The target is a DUF5615 domain-containing protein from Cyanobacteriota.

Target sequence: MTIKYLIDENINPLYPKQIKLKEPDIIVQVIGETGIPPKGTLDPEILCLCEENNFILVTNNRTSMPVHLADHVAVNRHIPGIFILNPNLSVGDNIEELILVALASEDGEYQDRIVYLPLP

Starting minibinder sequence: NMSSRDMNPEQYEAYLRRILGKWFRQKAAGLSREYEEWARRNGEYSEGKAEEVRRAIFAEQGRLYEEKLAEHLAAFAAQ

Structure prediction before any mutation:
Amino acid sequence: MTIKYLIDENINPLYPKQIKLKEPDIIVQVIGETGIPPKGTLDPEILCLCEENNFILVTNNRTSMPVHLADHVAVNRHIPGIFILNPNLSVGDNIEELILVALASEDGEYQDRIVYLPLP
Amino acid sequence: NMSSRDMNPEQYEAYLRRILGKWFRQKAAGLSREYEEWARRNGEYSEGKAEEVRRAIFAEQGRLYEEKLAEHLAAFAAQ
């Protein structure tokens, strides 16, 4: 199974553009792009969408996301994973990390986890 | 910043060996550090056991590297 990314609406638009350019087979979608989901969709609903469509969520939100994930799992729901971008890395370095993860990882490796990039 | 679709097979294999090799080596090193930290916290550290675990981690990551490399090369050839 190929890793798929859903990118938070507040993330630099170079992320989807550069990932698609460098590795066209990686599926990347952006919140609000083509209205699915629309901008302003609340985090709990975004987690449900990620579960339904097999997306790993890419976001900067390290404050409330742990609580939202815990609530989601507490009702026996799951997600493929949540990746928190590293604000101390360049956009290019974070993009390279996302590409490497998609190429190197096994299906389900990040299920129900919040992962702070870069990986160990 | 060459797209993978613009590479010939030799360029693509070299690219994969470089990026996957780096990723799996770094992951093995990180997993080894995590084990050693856990062992020290729990009073179970010994140099001999840590070396044994490190070797096992690197061997497993090496197998996963080869598996992923082969998977991507096969997919590329099928395009």

Every structure and binding outcome here is a prediction drawn from a modelled interface, not a measurement.

Round 1 makes the mutation Y15L in the binder's first helix, where the tyrosine forms a hydrogen bond with target E23. The change is predicted to weaken binding greatly, and the binder can no longer be placed reliably on the target. Leucine is shorter and has no hydroxyl, so the loss probably reflects a need for tyrosine's reach or its polar tip.

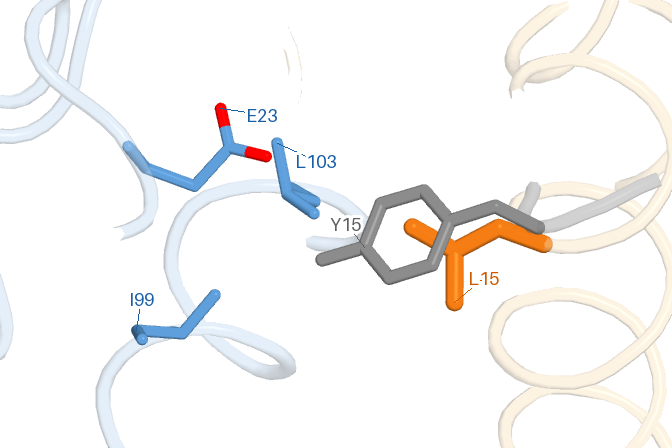
Y15L beside target E23, I99 and L103, with the old side chain in gray, the new one in orange and the target's residues in blue. Here and below, any dashes link polar atoms that lie close in one sampled model; the description keeps to bonds found in a majority of the models.

Round 2 tries H72S in the second helix. The histidine rests against target L103 and donates a hydrogen bond to its backbone. The predicted effect is strongly negative, with no dependable bound arrangement. Serine can also donate a hydrogen bond, but is probably too short to span the gap or cover the leucine.

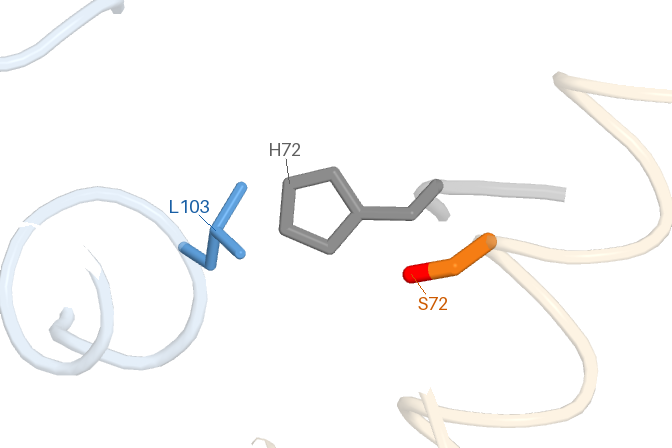
H72S with target L103.

In round 3, L20Y replaces a first-helix leucine that lies against target L103 and A104. The variant comes out far behind in the prediction, and its position on the target is uncertain. A long, rigid ring may not fit where the two helices meet so closely.

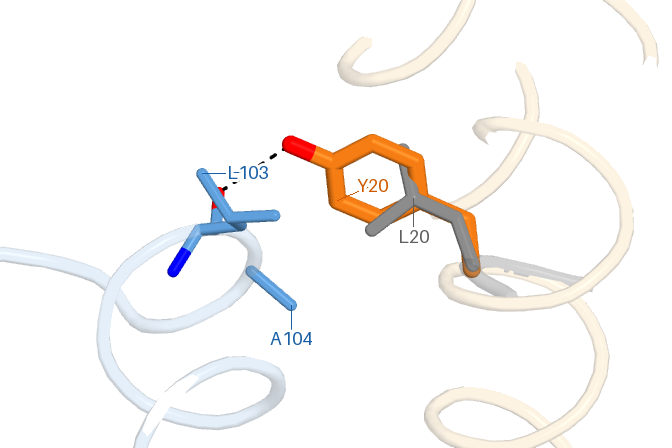
L20Y with target L103 and A104.

Round 4 introduces W23Y in the first helix, where the tryptophan contacts target L100, A104 and L119. The modelled interface improves greatly. Tyrosine keeps those partners, adds target V101 and S105, and forms hydrogen bonds with target E109 and Y110. Nearby, binder I19 meets target E96, and binder K22 gains salt bridges to target E96 and E97. The smaller ring plausibly lets this stretch of helix settle more snugly. W23Y enters the parent sequence, on which subsequent mutations are made.

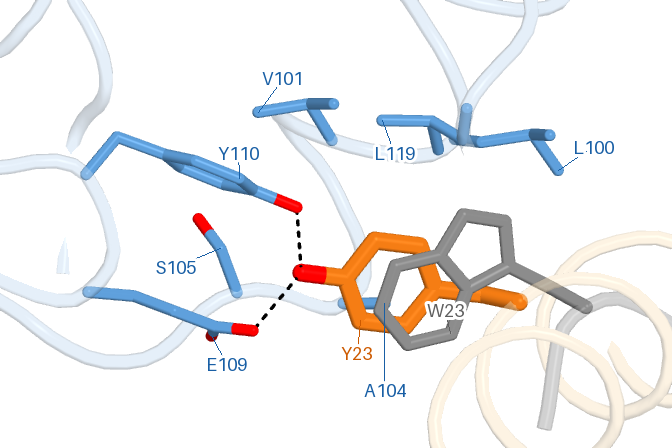
W23Y among target L100, V101, A104, S105, E109, Y110 and L119.

Round 5 combines L20F/Y23A, altering the leucine beside target L103 and A104 and the newly installed tyrosine. The pair is predicted to be very harmful and yields no trustworthy complex. Alanine would leave the ring's site largely empty, although the two mutations' shares cannot be separated here.

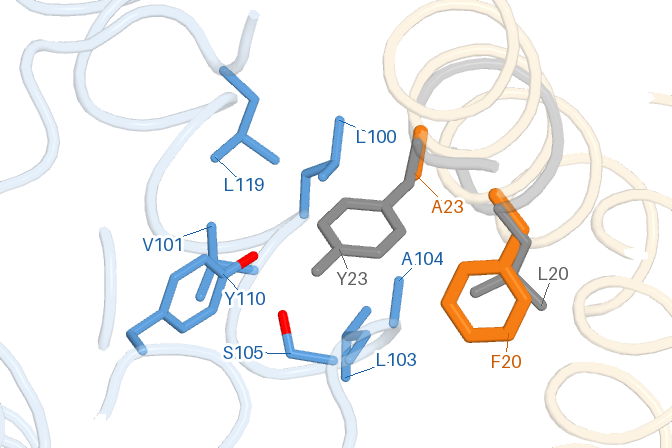
L20F/Y23A with target L100, L103, A104, Y110 and L119 among the surrounding residues.

Round 6 tests N1H/L64I, at the binder's amino terminus and in its second helix. Neither residue has a consistent target contact in the parent sequence. The predicted effect is negative. H1 remains free and I64 only grazes target E106. Binder K68 gains a hydrogen bond to the backbone of target S105, but binder S4 loses one to the backbone of target K22, and binder Y23 loses contact with target S105. These indirect shifts do not identify which mutation is responsible.

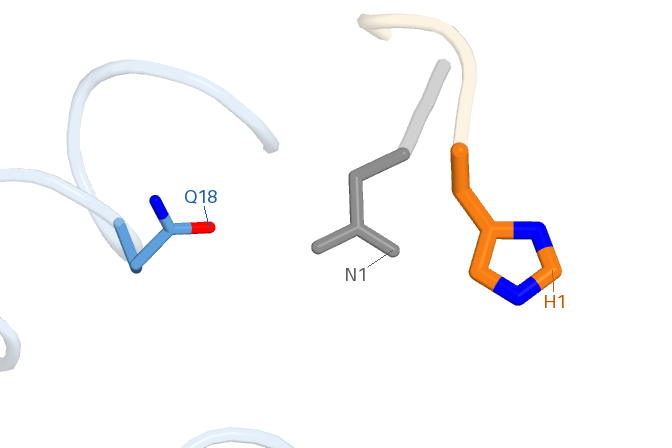
N1H with target Q18.

Round 7 makes L20Y/K68E. Binder L20 sits against target L103 and A104, while K68, in the second helix, touches target A104 and forms a salt bridge with target E106. Binding is predicted to weaken sharply, and no reliable placement emerges. Glutamate could repel target E106, but L20Y was already damaging alone, so the cost of reversing the charge is unknown.

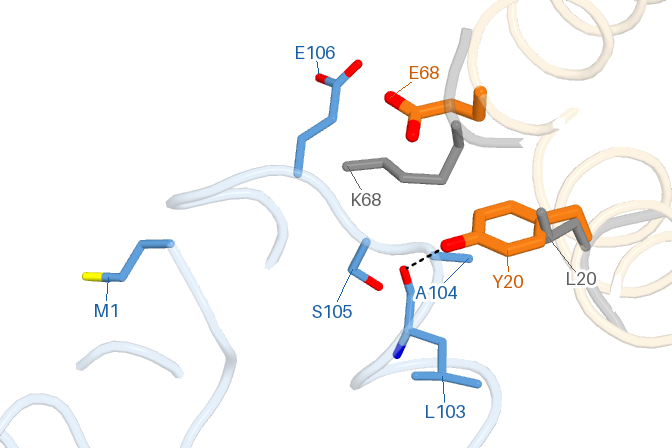
L20Y/K68E with target M1, L103, A104, S105 and E106.

Round 8 takes L20F alone, again opposite target L103 and A104. It comes out behind in the prediction. Phenylalanine retains both contacts, but binder Y15 loses its contact with target L103, suggesting that the ring is accommodated at the expense of neighbouring packing.

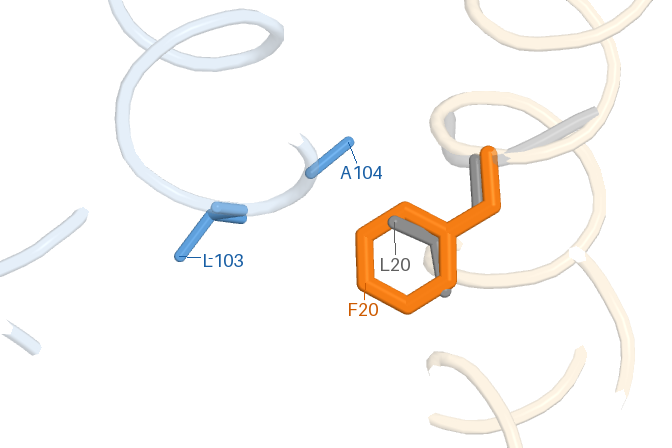
L20F with target L103 and A104.

Round 9 brings I19L/Q26R to the first helix. The isoleucine touches target E96 and L100, and the glutamine forms a hydrogen bond with the backbone of target L119. Together the mutations are predicted to strengthen binding. L19 keeps the same partners, R26 exchanges the backbone bond for a salt bridge with target E97, and binder K68 gains a hydrogen bond to the backbone of target S105. Another positive charge beside the acidic patch is a plausible cause, though leucine's shape may also contribute. Both mutations join the parent sequence.

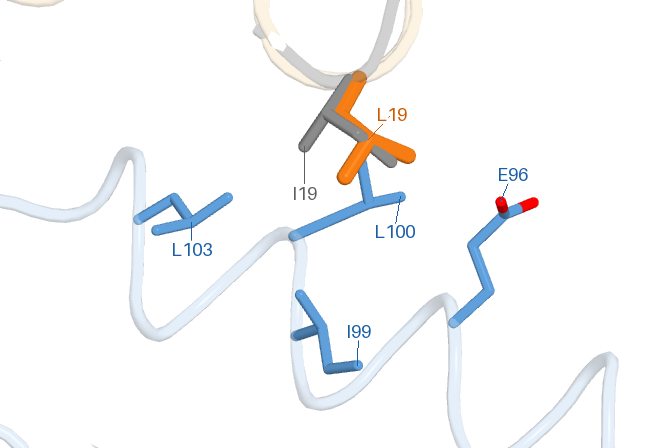
I19L with target E96, I99, L100 and L103.

In round 10, F24W enlarges a first-helix ring that rests on target A104. The modelled interface deteriorates markedly. Tryptophan finds no lasting target contact, binder Y23 separates from target V101, and binder K68 loses its bond to target S105. The larger ring probably cannot occupy the same space and disturbs how the helices sit.

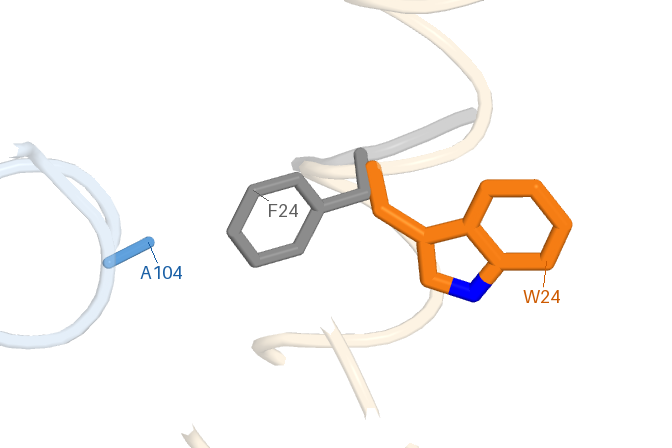
F24W with target A104.

Round 11 tries L20M, placing a flexible, unbranched chain at the contact with target L103 and A104. This is predicted to be harmful. Methionine only brushes target L100, L103 and A104, and binder M2 and Y15 lose contacts with target K22. Leucine's compact, branched shape seems to suit this spot better than either a slender chain or a ring.

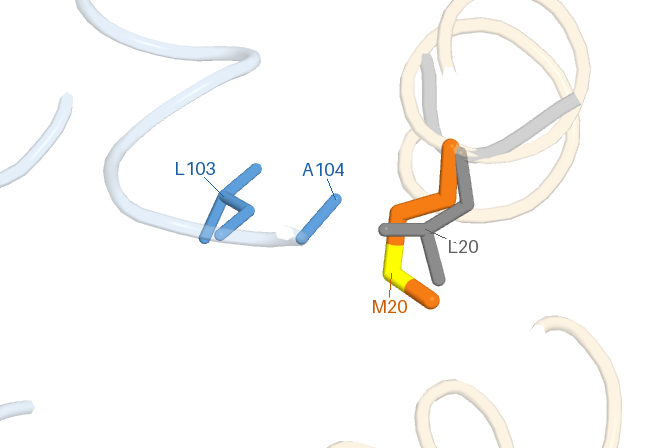
L20M with target L103 and A104.

Round 12 makes H72Y, at the histidine that engages both the side chain and backbone of target L103. Predicted binding is essentially unchanged, and the parent sequence keeps histidine. Tyrosine reproduces both interactions, although binder K68 loses its bond to target S105. A ring bearing a hydrogen-bond donor appears to supply what serine could not.

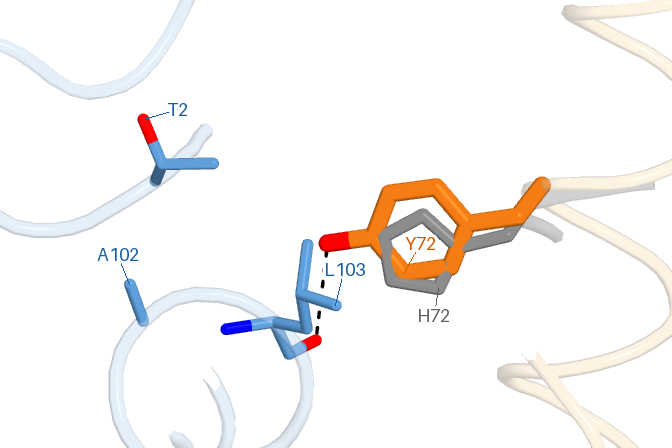
H72Y with target T2, A102 and L103.

Round 13 pairs K22A/R33D in the first helix. Binder K22 forms salt bridges with target E96 and E97 and lies along target L100, whereas R33 has no regular target partner. The variant falls behind in the prediction. Neither new residue holds a target contact, and binder M2 and Y15 lose contacts with target K22, though binder R26 now touches target L119. Removal of the salt bridges is the likeliest cause, but R33D could add a penalty by making the binder more negative toward an acidic surface.

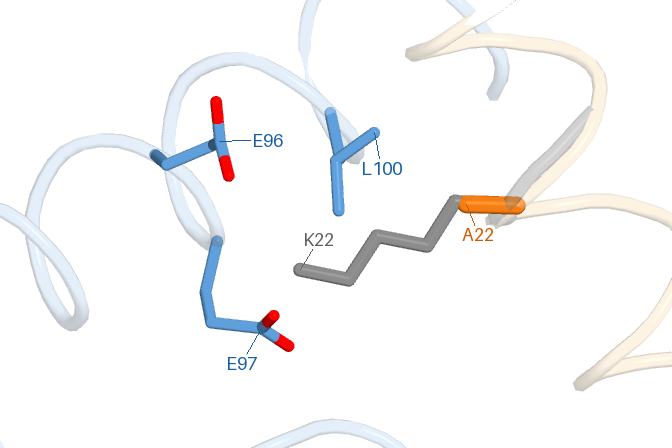
Binder K22A with target E96, E97 and L100.

Round 14 tests K68R/H72Y. The lysine contacts target A104, the S105 backbone and E106, and the histidine engages target L103. The combination is predicted to be harmless but no advance, and is not retained. R68 gives up the salt bridge, stays against target A104 and bonds to the backbones of target L103 and A104, while Y72 preserves the histidine's contacts. The new backbone bonds may offset the lost interactions.

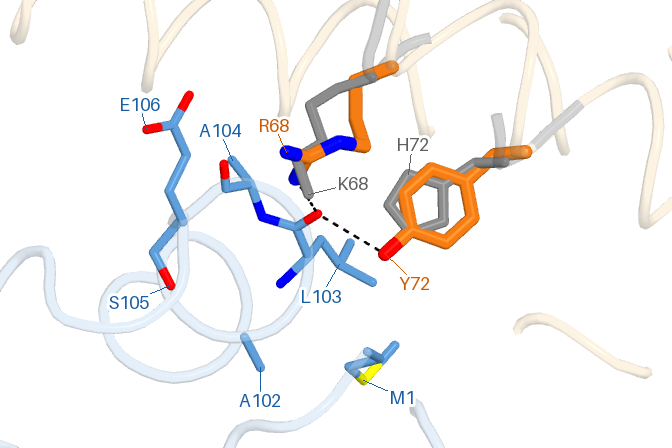
K68R/H72Y with target M1 and the stretch from A102 to E106.

In round 15, Y23L replaces the ring that sits among target L100, V101, A104, S105 and L119 and bonds to target E109 and Y110. The predicted effect is large and negative. Leucine reaches only target L100 and L119, and binder M2 and Y15 lose contacts with target K22. Hydrophobic character alone appears insufficient to fill this site.

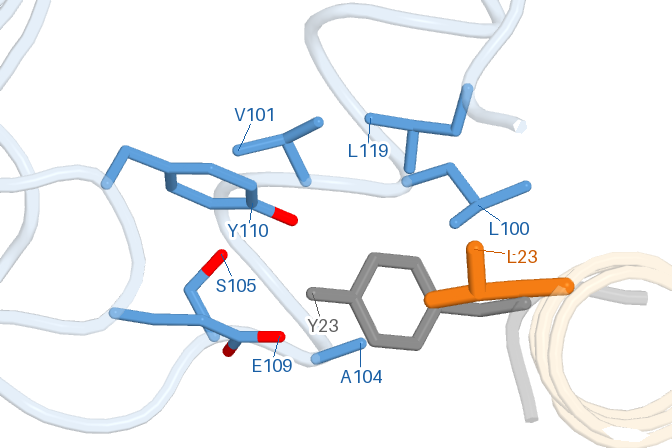
Y23L among target L100, V101, A104, S105, E109, Y110 and L119.

Round 16 makes Y23F, removing only the hydroxyl that bonds to target E109 and Y110. The variant comes out about level in the prediction, and tyrosine stays. Phenylalanine contacts target L100, A104 and L119 without either hydrogen bond. The advantage over tryptophan therefore probably owes more to the size and shape of a single ring than to the polar contacts.

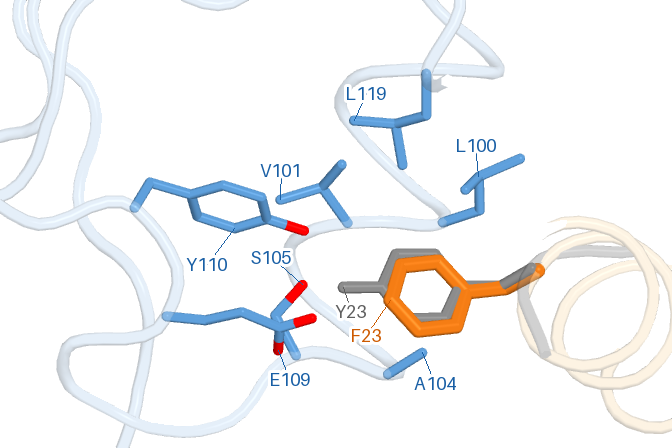
Y23F among target L100, V101, A104, S105, E109, Y110 and L119.

Round 17 introduces K49V/K68R in the second helix. K49 has no persistent target contact, while K68 meets target A104, S105 and E106. The modelled interface is about as favorable as before, and the parent sequence stands. V49 remains uninvolved, and R68 lies against target A104 and bonds to its backbone. Again, arginine seems able to do without the salt bridge to target E106.

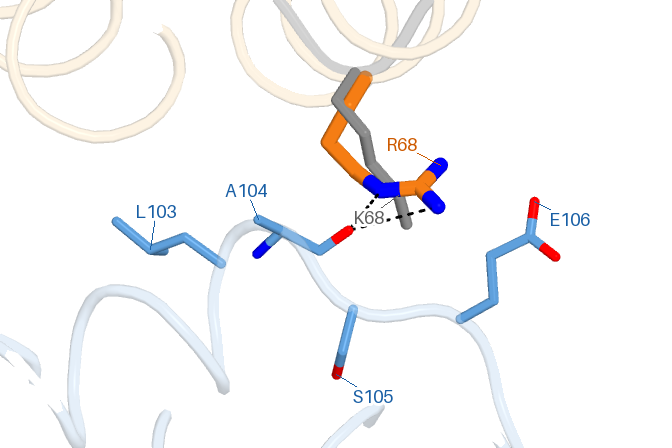
K68R with target L103, A104, S105 and E106.

Round 18 tries R5E/L19M. In the binder's amino-terminal loop, R5 touches target P24 and pairs with target D25; in the first helix, L19 touches target E96 and L100. The predicted effect is neutral, and neither mutation is kept. E5 retains target P24 but loses the salt bridge, and binder K22 loses its bridge to target E97. M19 extends its contacts to target I99 and L103. Added packing may balance the lost charge pairs, or both mutations may matter little.

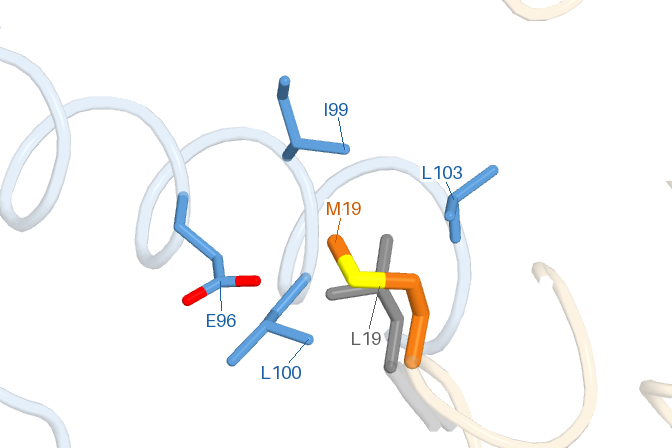
L19M with target E96, I99, L100 and L103.

Round 19 combines L19F/K27Q in the first helix. The leucine contacts target E96 and L100, and the lysine forms a salt bridge with target E109 while lying near the like charge of target R113. The pair is predicted to weaken binding substantially. F19 adds target I99 and L103, as methionine did, and Q27 makes a hydrogen bond to target E109, while contacts with target K22 and the S105 backbone are lost elsewhere. Crowding by the rigid ring, loss of the salt bridge or both could be responsible. Touching more residues does not guarantee a better fit.

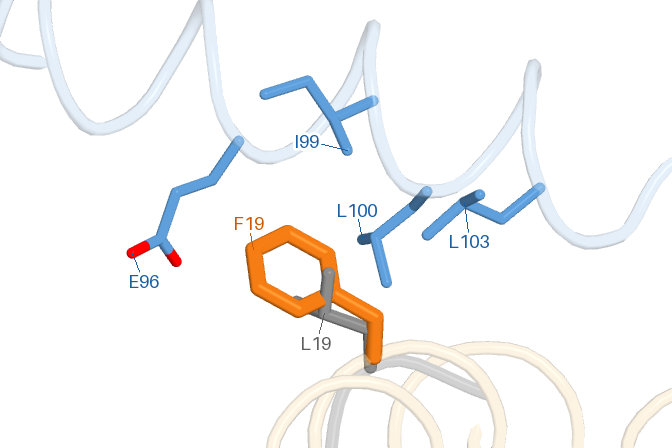
L19F with target E96, I99, L100 and L103.

The best design overall carries I19L/W23Y/Q26R. It comes out far ahead of the starting minibinder in the prediction, and its interface is modelled with confidence.

Final sequence: NMSSRDMNPEQYEAYLRRLLGKYFRRKAAGLSREYEEWARRNGEYSEGKAEEVRRAIFAEQGRLYEEKLAEHLAAFAAQ

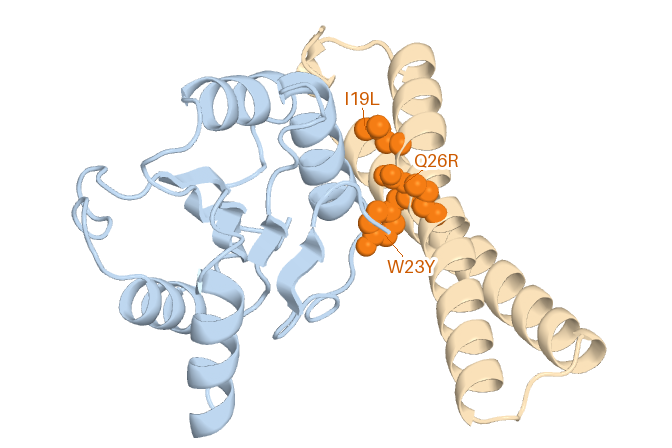
The whole final complex, with the target in pale blue, the binder in pale orange and the side chains of I19L/W23Y/Q26R as orange spheres.

The predictions favor a binder that fits closely over the target's hydrophobic patch of L100, V101, L103, A104 and L119. Binder position 23 calls for a single aromatic ring, tyrosine or phenylalanine, with tryptophan and leucine both faring much worse. Position 20 prefers leucine to methionine or an aromatic residue, and position 24 prefers phenylalanine to tryptophan. Leucine serves at 19, where the alternatives were tested only alongside other mutations. Position 72 accepts histidine or tyrosine, each able to cover target L103 and bond to its backbone.

Around this core, the favored design sets positive side chains against the target's acidic rim: binder K22 and R26 at the patch formed by target E96 and E97, and binder K27 at target E109, although none of these charges was tested alone. Either lysine or arginine suits binder position 68. Binder Y15 and the amino-terminal loop hold a second patch around target K22 and E23. The predictions argue against enlarging the closely fitted residues at binder positions 20, 23 and 24, against replacing the rings at 15, 23 and 72 with shorter nonaromatic chains and, more tentatively, against removing the positive charges at 22 and 27.